# Designing a minibinder against hydroxymyristoyl-ACP dehydratase

The target was hydroxymyristoyl-ACP dehydratase from Paenibacillus.

Target sequence: MRAEDVLPYRKPWVLIDTIVQCSEADGVIARKHVSSSDFYVLGHFPGYSIYPGMLLLEGIVQAAGLLMERGIAEGGGRRDMKARFLQPVRPGDTVTYAVKRIREDRRSVVFAAEGTVDGRKVVRAFVEFVKGGDAD

Starting binder sequence: MTRREAVRLLAKKFRELLDNVSGEYTDNPEPFQQLLDIVGKKAGVPDLIELTGPKVTKEDIEKIKAQVDEILAKLDQ

The two are predicted to dock like this:
């Protein structure tokens, strides 16, 4: 399943390519192939051999969005993120994101995420989306 | 899409992320620096911030936001 067919974003802003798995019970498994030619800005600037970690986090956010109501996912509310960048990602790598909902209450939803390249961990993150709306 | 348009969209997304990130990027400044360098150099903004500490502080985030705003303003000219 192509990610651009189900996400509210358009290229170049779709930062995952393939959705391997998406269910409430099992979470999301998604992939991004990092190519020097995918997006002229992201991977093809002279002197940059590393895929920016902020784009890894945005890919995680987009994958998490598949497990949320659309209004929350599209960023009307605040996001709190905690991440560890474990190894660099370079053009030629395929990143596999595994994202699961781990907590939800009336104010927020929290996801745990991990990115791997060939089984090696490259990023771990927790992402909290603050739910919008008026206080009752 | 033109290169200028692509850089503008990336800078705008970066700016949006900076407003919504209040958590910890405690590992290193490299992800922030890389993205700032990408958008800043393509926009022709001089004197880009250099993040030299082991972590990105709240003060660093505010400085980066200000510089991304400058980048966006230049791209809109």
């Amino acid at each position: 399943m192509r990610a651009e067919d189900v996400l509210p974003y358009r290229k170049p802003w779709v930062l995952i390519d393939t959705i391997v798995q998406c269910s409430e019970a099992d979470g999301v498994i998604a992939r991004k192939h990092v190519s020097s030619s995918d997006f002229y800005v992201l991977g093809h600037f002279p002197g940059y051999s590393i895929y920016p970690g902020m784009l890894l986090l945005e890919g995680i956010v987009q994958a998490a969005g598949l497990l949320m109501e659309r209004g929350i996912a599209e960023g009307g509310g605040r996001r709190d993120m905690k991440a560890r960048f474990l190894q660099p990602v370079r053009p030629g790598d395929t990143v596999t994101y595994a994202v699961k909902r781990i907590r939800e209450d009336r104010r927020s939803v929290v996801f745990a995420a991990e990115g791997t390249v060939d089984g090696r961990k490259v990023v771990r993150a927790f992402v909290e989306f603050v739910k919008g709306g008026d206080a009752d | 899409m033109t290169r200028r348009e692509a850089v503008r969209l990336l800078a705008k997304k970066f700016r949006e992320l900076l407003d919504n990130v209040s958590g910890e990027y405690t590992d290193n400044p490299e992800p922030f620096q890389q993205l700032l360098d990408i958008v800043g150099k393509k926009a022709g903004v001089p004197d880009l911030i250099e993040l030299t500490g082991p972590k990105v502080t709240k003060e660093d985030i505010e400085k980066i936001k200000a510089q991304v705003d400058e980048i966006l303003a230049k791209l809109d000219q």

All structures and binding effects were computed predictions, not measurements.

## Step 1: L9F, K13R, D27N and K41E

The predicted affinity of the L9F/K13R/D27N/K41E variant came out ahead of that of the starting design, making it the current lead.

The starting binder had no reliable placement on the target, but this variant did. In binder helix 1, F9 lay against target W13, while R13 formed a salt bridge with target E58 and a hydrogen bond to target Y9. In the binder's loop, N27 met target R84 and hydrogen-bonded to the backbone of target F85. Binder E41, in helix 2, found no lasting partner. Aromatic packing and polar pairing plausibly anchored the complex, though no substitution was tested alone.

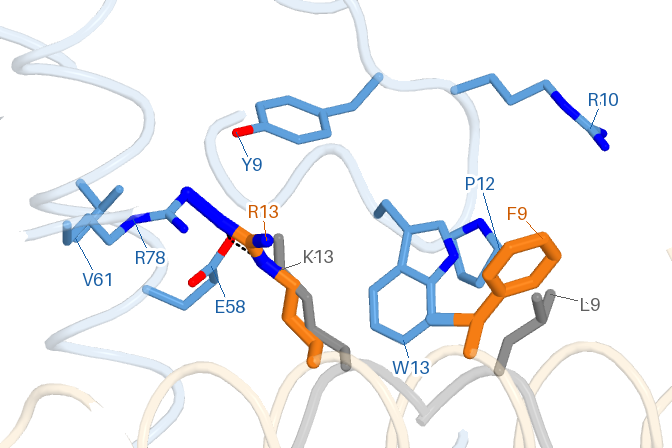
Binder K13R and L9F near target Y9, W13 and E58, with old side chains gray, new ones orange and target residues blue. Here and below, any dashes link polar atoms that lie close in one sampled model; only those that persist from model to model count as bonds in the text.

## Step 2: R13N, L17H, Y25W and F32E

The binder with R13N, L17H, Y25W and F32E was predicted to underperform the current lead and was set aside.

It no longer docked convincingly. Asparagine could not keep binder R13's salt bridge. Binder L17 (helix 1) had covered target M54 and M81, and binder F32 (helix 2) had also met M54, so polar replacements probably suited these greasy methionines poorly. Binder Y25, in the loop, had rested on target K82 and A83. The four effects could not be separated.

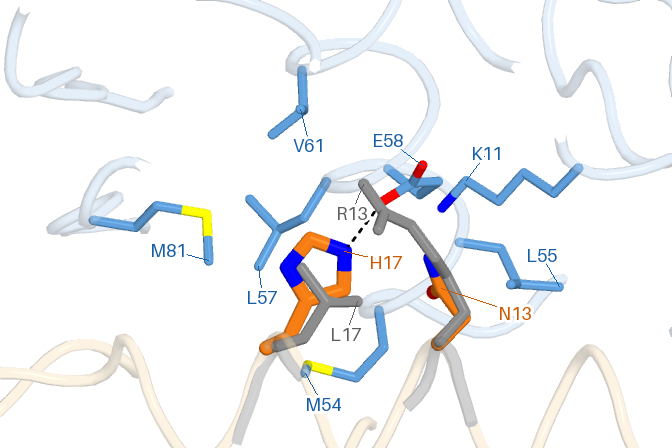
Binder L17H and R13N near target M54, L57, E58 and M81.

## Step 3: R3V and R13H

Modelled binding to the target after R3V and R13H was sharply reduced, and neither was kept.

No dependable binding mode remained. In helix 1, binder R3 had only grazed target F39, whereas binder R13 had engaged target Y9 and E58. Histidine, shorter and mostly uncharged, was a poor stand-in for a salt-bridging arginine, making R13H the likelier cause.

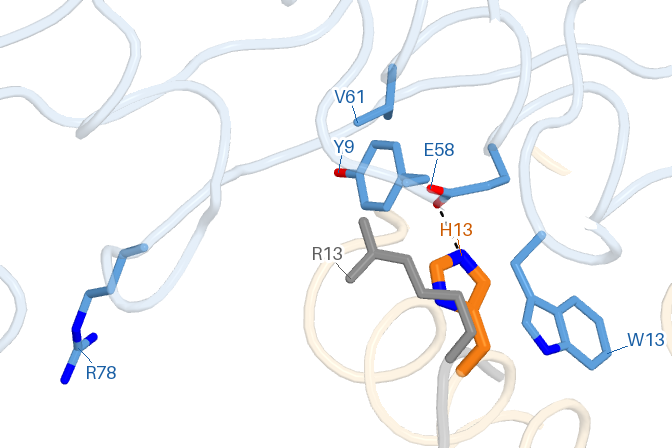
Binder R13H near target Y9, W13 and E58.

## Step 4: E16Y, F32L and L35F

With E16Y, F32L and L35F, the predicted association with the target deteriorated greatly, so the current lead stood.

The variant's placement was uncertain. Binder E16, in helix 1, had lacked a regular partner, but in helix 2, F32 had contacted target M54, and L35 target M54 and L55. Exchanging phenylalanine and leucine preserved hydrophobicity while moving bulk, so shape may have mattered at this patch.

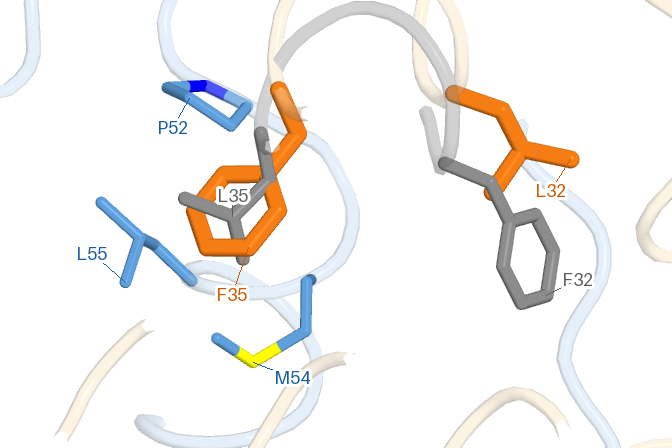
Binder L35F and F32L beside target P52, M54 and L55.

## Step 5: A11F and N20G

The combined A11F and N20G change seemed to hurt predicted binding and was dropped.

Both sites lay in helix 1. Binder A11 had made no consistent target contact, while N20 had leaned on target M81 and shared a backbone hydrogen bond with it. The variant lacked a trustworthy pose. Phenylalanine might have crowded the binder's fold, or glycine loosened the helix, but this step could not distinguish the two.

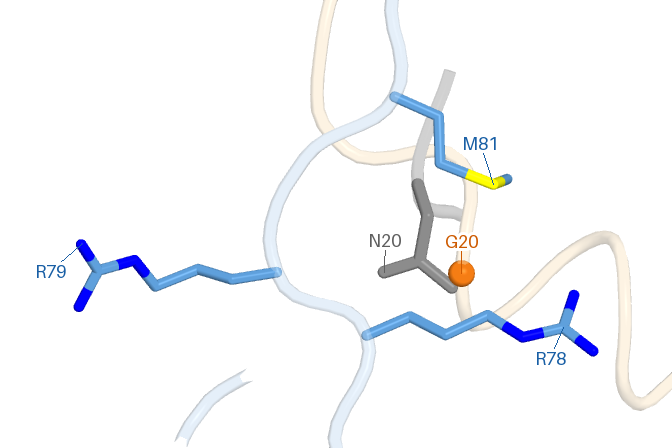
Binder N20G beside target R78, R79 and M81.

## Step 6: R3E, T26S and Q34D

The computed affinity of the R3E/T26S/Q34D variant, set against the current lead, came out about even, and the substitutions were not adopted.

Binder position 3 still brushed target F39 despite its reversed charge. In the loop, binder T26 had skimmed target A83, and S26 skimmed F85 as well. In helix 2, binder Q34 had rested on target H44 and P52, whereas the shorter D34 only just reached target I50. The effects were apparently small or offsetting.

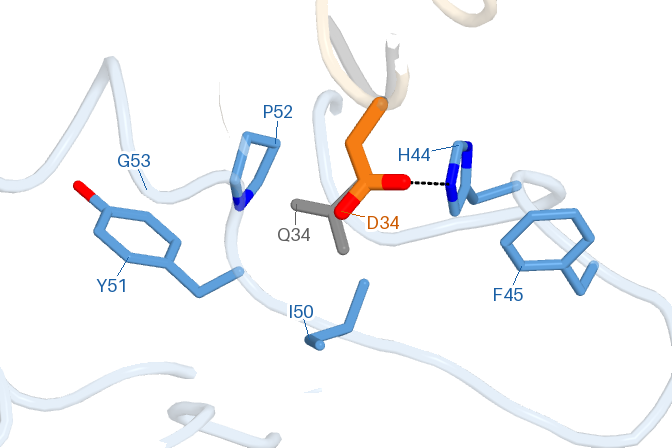
Binder Q34D near target H44, I50 and P52.

## Step 7: N20F, Y25I, P31I and E41N

The binder with N20F, Y25I, P31I and E41N was expected to fall far short of the current lead and was discarded.

It could not be placed with confidence. Binder E41 had made no stable contact, but N20 had met target M81, Y25 target K82 and A83, and P31, in helix 2, target G53 and F85. Reshaping three contacts along one target strand may have spoiled the fit.

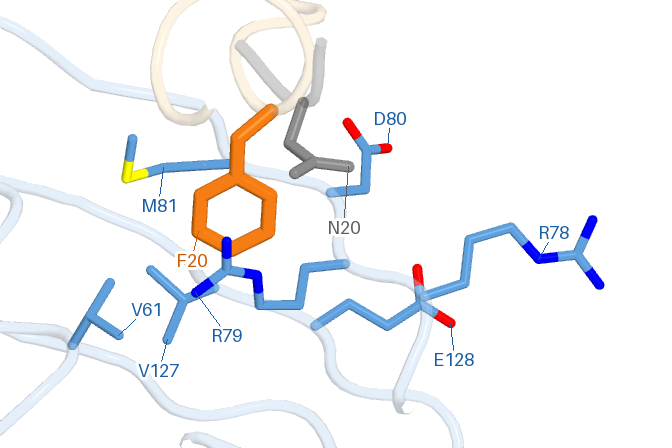
Binder N20F near target R78, R79, D80 and M81.

## Step 8: E16Y and Q34D

Predicted binding after E16Y and Q34D appeared improved, and this variant became the current lead.

Where binder E16 had been idle, Y16 laid its ring against target R78 and M81. Binder D34 kept target P52 but gave up H44. Elsewhere, binder L10 and I38 gained contact with target L42, and I38 with target F45, while binder R13 lost its hydrogen bond to target Y9. Tyrosine's broad face on two long side chains offered the simplest explanation, although neither substitution was isolated.

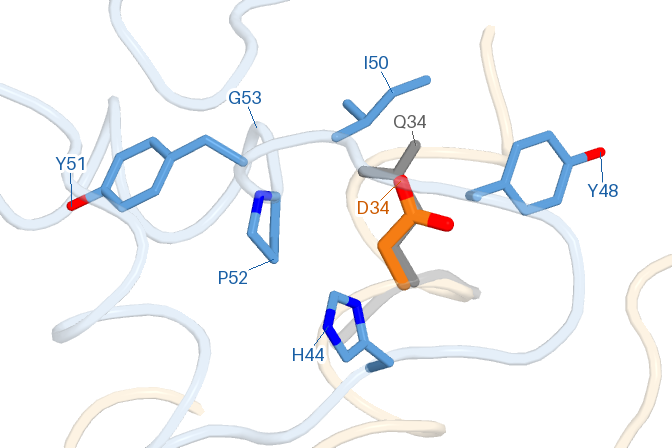
Binder Q34D near target H44, Y48, I50 and P52.

## Step 9: T26S

With T26S, the modelled association seemed to deteriorate, so threonine stayed.

Binder T26 had lightly touched target A83, R84 and F85; serine, lacking the methyl group, missed R84. Binder Y25 also left target A83, and binder L10 and I38 moved onto target Y40. The methyl may have helped seat the loop, a cost perhaps masked in step 6.

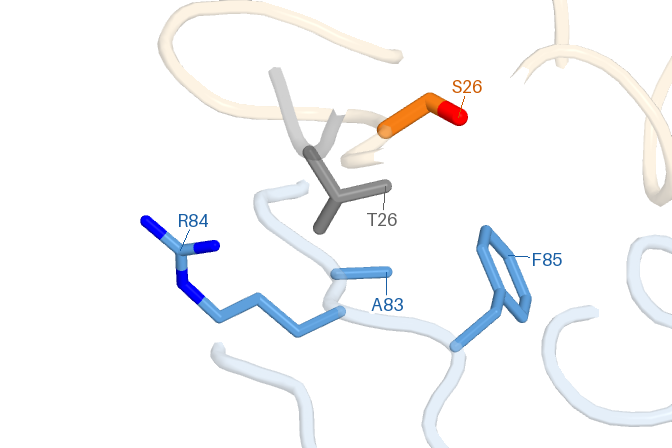
Binder T26S beside target A83, R84 and F85.

## Step 10: F9E and T26D

The F9E and T26D substitutions seemed to hurt computed binding and were not retained.

Binder D26 replaced threonine's glancing contacts with a salt bridge to target R84. Binder E9 still met target W13, but offered a charged group where an aromatic ring had been, and binder Y16 lost target M81. Poorer nonpolar packing may have outweighed the new charge pair.

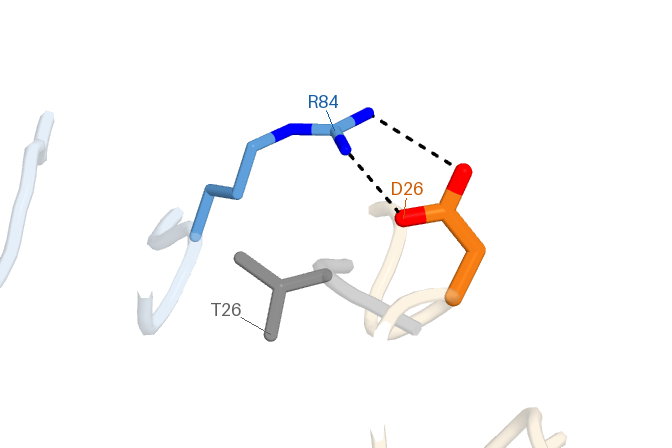
Binder T26D beside target R84, with the old binder laid onto the new pose.

## Step 11: A6N and K42V

The predicted affinity of the A6N/K42V variant came out far behind that of the current lead, which remained in place.

In helix 1, binder N6 contacted target W13 as alanine had, bringing a polar amide close to the ring. In helix 2, binder K42 had stretched across target L42 and G43, but valine scarcely reached G43. Binder I38 also lost target F45 and P52. Helix 2 may have been less well seated, though the contacts only partly explained so large a drop.

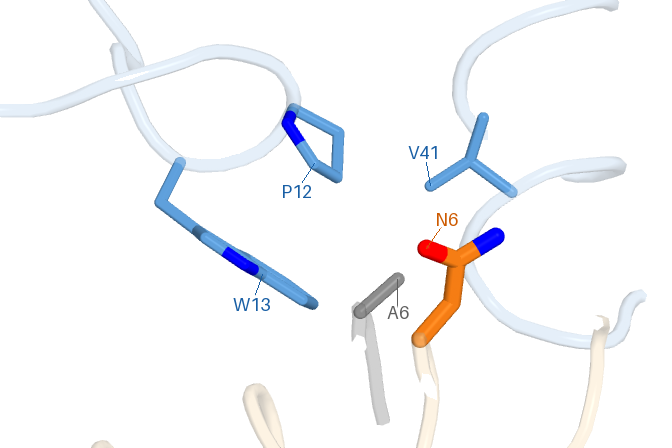
Binder A6N near target P12, W13 and V41.

## Step 12: V21F

The binder with V21F underperformed the current lead in the predictions, and valine was kept.

Binder V21, in the loop, had made only faint contact with target M54, L57 and M81. Phenylalanine settled against target L57, M81 and A83, but binder L35 lost target L55. Filling one space may have disturbed a neighboring contact in this sequence context.

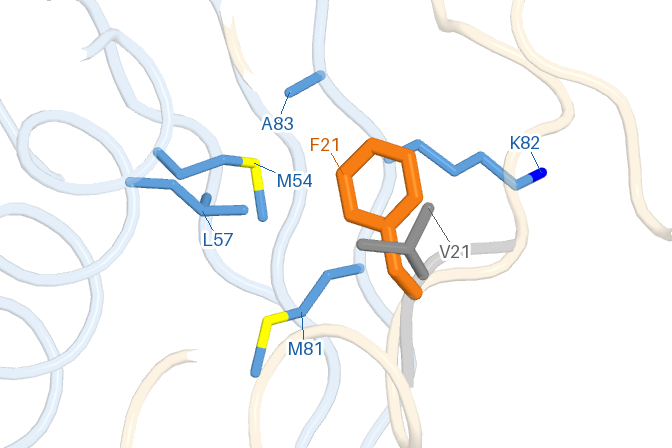
Binder V21F among target M54, L57, M81 and A83.

## Step 13: R3V, Y25W, D37Y and K42W

Computed binding after R3V, Y25W, D37Y and K42W appeared reduced, and none was carried forward.

Binder W25 extended tyrosine's contact with target A83 to K82 and R84, and in helix 2, Y37 reached target H44 where aspartate had been unengaged. However, binder V3 lost arginine's hydrogen bond to target Y40, and binder W42 lost lysine's packing on target L42 and G43. These losses plausibly exceeded the gains from added aromatic surface.

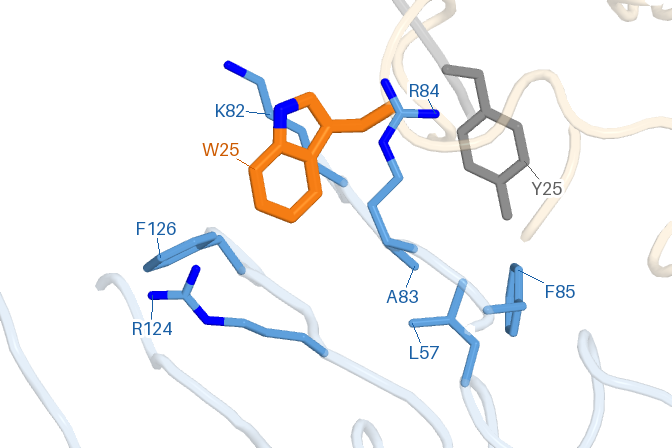
Binder Y25W near target K82, A83 and R84.

## Step 14: N20G

With N20G, the predicted association seemed to improve, and the variant became the current lead.

Binder N20 had contacted target R78, R79 and M81. Glycine kept only the backbone hydrogen bond with M81, but its neighbors gained: binder D19 formed a salt bridge with target R79, and binder Y16 hydrogen-bonded to target R79 and the backbone of A73. Removing the side chain may have allowed this rearrangement. In hindsight, A11F became the stronger suspect in step 5, although the background differed.

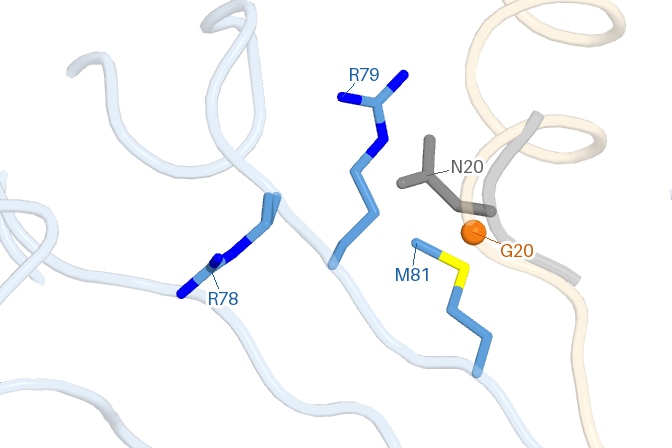
Binder N20G near target R78, R79 and M81.

## Step 15: P31I

The P31I substitution seemed to hurt modelled binding severely, so proline stayed.

Binder P31 had nestled against target G53 and F85, and with isoleucine no credible docking emerged. Proline's compact ring probably allowed a close approach to the glycine and shaped the start of helix 2. The same substitution may have contributed in step 7.

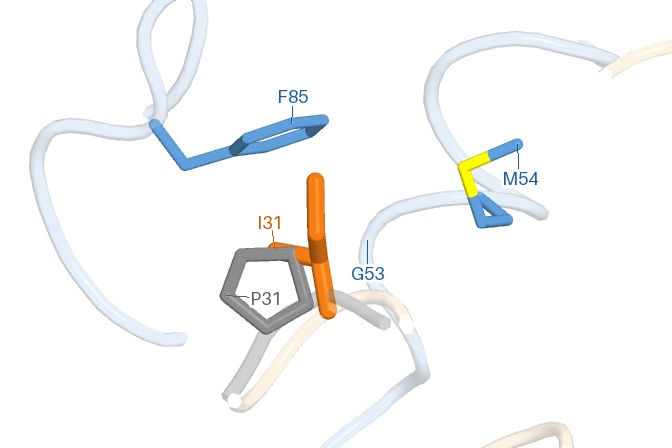
Binder P31I beside target G53, M54 and F85.

## Step 16: V21A, L35M and I38M

The expected affinity of the V21A/L35M/I38M variant came out far behind that of the current lead, and it was dropped.

Binder A21 lost valine's light contacts with target M54 and L57. In helix 2, binder M35 added target M54 to leucine's L55 contact, and M38 traded target Y48 for Y40 and P52. Binder T26 left target F85, and binder K42 lost a hydrogen bond to target H44. An underfilled loop site and flexible methionines may both have loosened the fit.

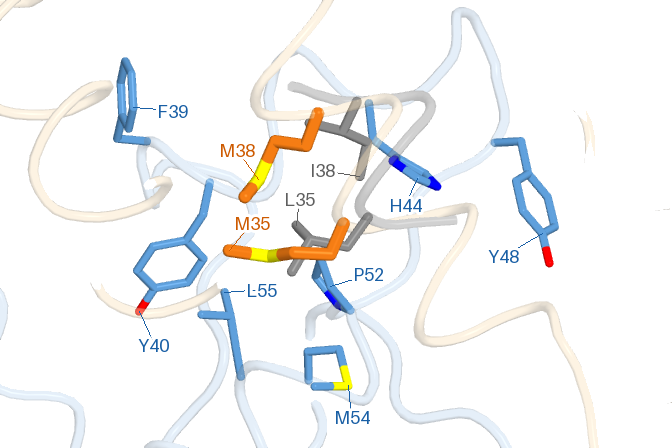
Binder I38M and L35M near target Y40, Y48, P52, M54 and L55.

## Step 17: G20N, V21F and T26R

The binder with G20N, V21F and T26R was predicted to outbind the current lead and replaced it.

The pose shifted. Binder N20 regained its packing on target R79 and M81 and its hydrogen bond to the R79 backbone. Binder F21 replaced valine's faint contacts with packing on target M54, L57, A83 and F85, while position 26 moved from target F85 to R84. Binder A6 and L10 gained target F39, although the polar contacts acquired in step 14 disappeared. Because V21F alone had fared worse with N20 present, T26R was the difference from step 12, and it may have favored a pose that accommodated the ring.

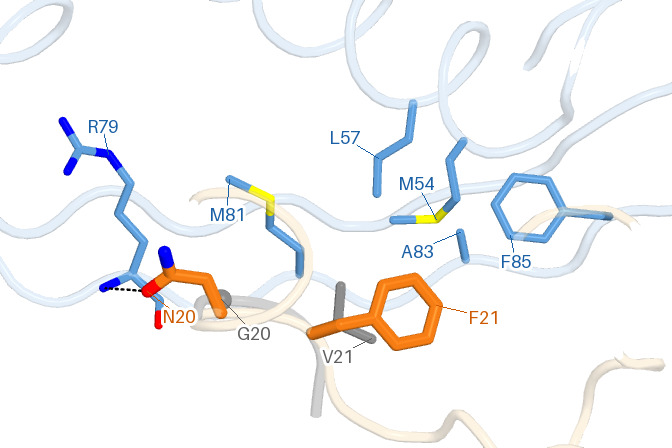
Binder G20N and V21F among target M54, L57, R79, M81, A83 and F85.

## What the predictions favored

The best design came from step 17 and was predicted to bind far better than the start. It carried L9F, K13R, E16Y, V21F, T26R, D27N, Q34D and K41E.

Final binder sequence: MTRREAVRFLAKRFRYLLDNFSGEYRNNPEPFQDLLDIVGEKAGVPDLIELTGPKVTKEDIEKIKAQVDEILAKLDQ

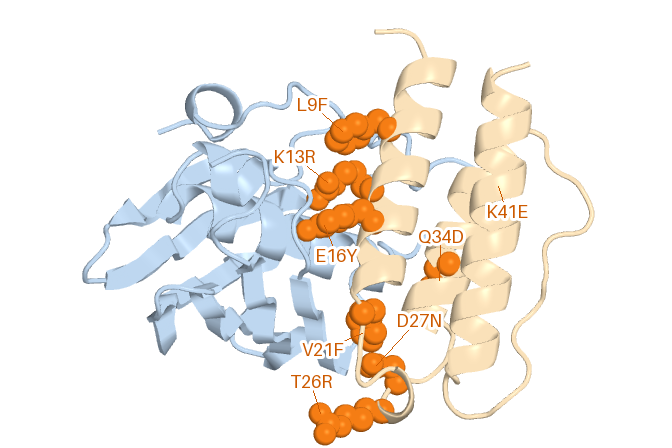
The whole final complex, with the target pale blue, the binder pale orange and side chains that differ from the start as orange spheres.

The predictions favored a hydrophobic center, with binder F14, L17, F21 and F32 around target M54, a compact P31 against target G53 and F85, and aliphatic L35 and I38 on target P52. Along helix 1, they favored small or aliphatic residues facing target F39, an aromatic F9 on target W13, a positive R13 paired with target E58, and an aromatic Y16 on target R79 and M81.

Binder N20, S22 and N27 supplied hydrogen bonds to the backbone of the target strand spanning R79 to F85. Preferences here depended on context: position 20 could be glycine or asparagine, and F21 was favored only alongside R26.

The predictions argued most directly against isoleucine at binder position 31 and, less strongly, serine at 26. Grouped substitutions also suggested avoiding short neutral residues at 13, polar residues at 6, 9, 17 and 32, and reshaped hydrophobic side chains at 32, 35 and 38. An added ring or salt bridge was not enough by itself, and appeared to be favored only when the surrounding interface could accommodate it.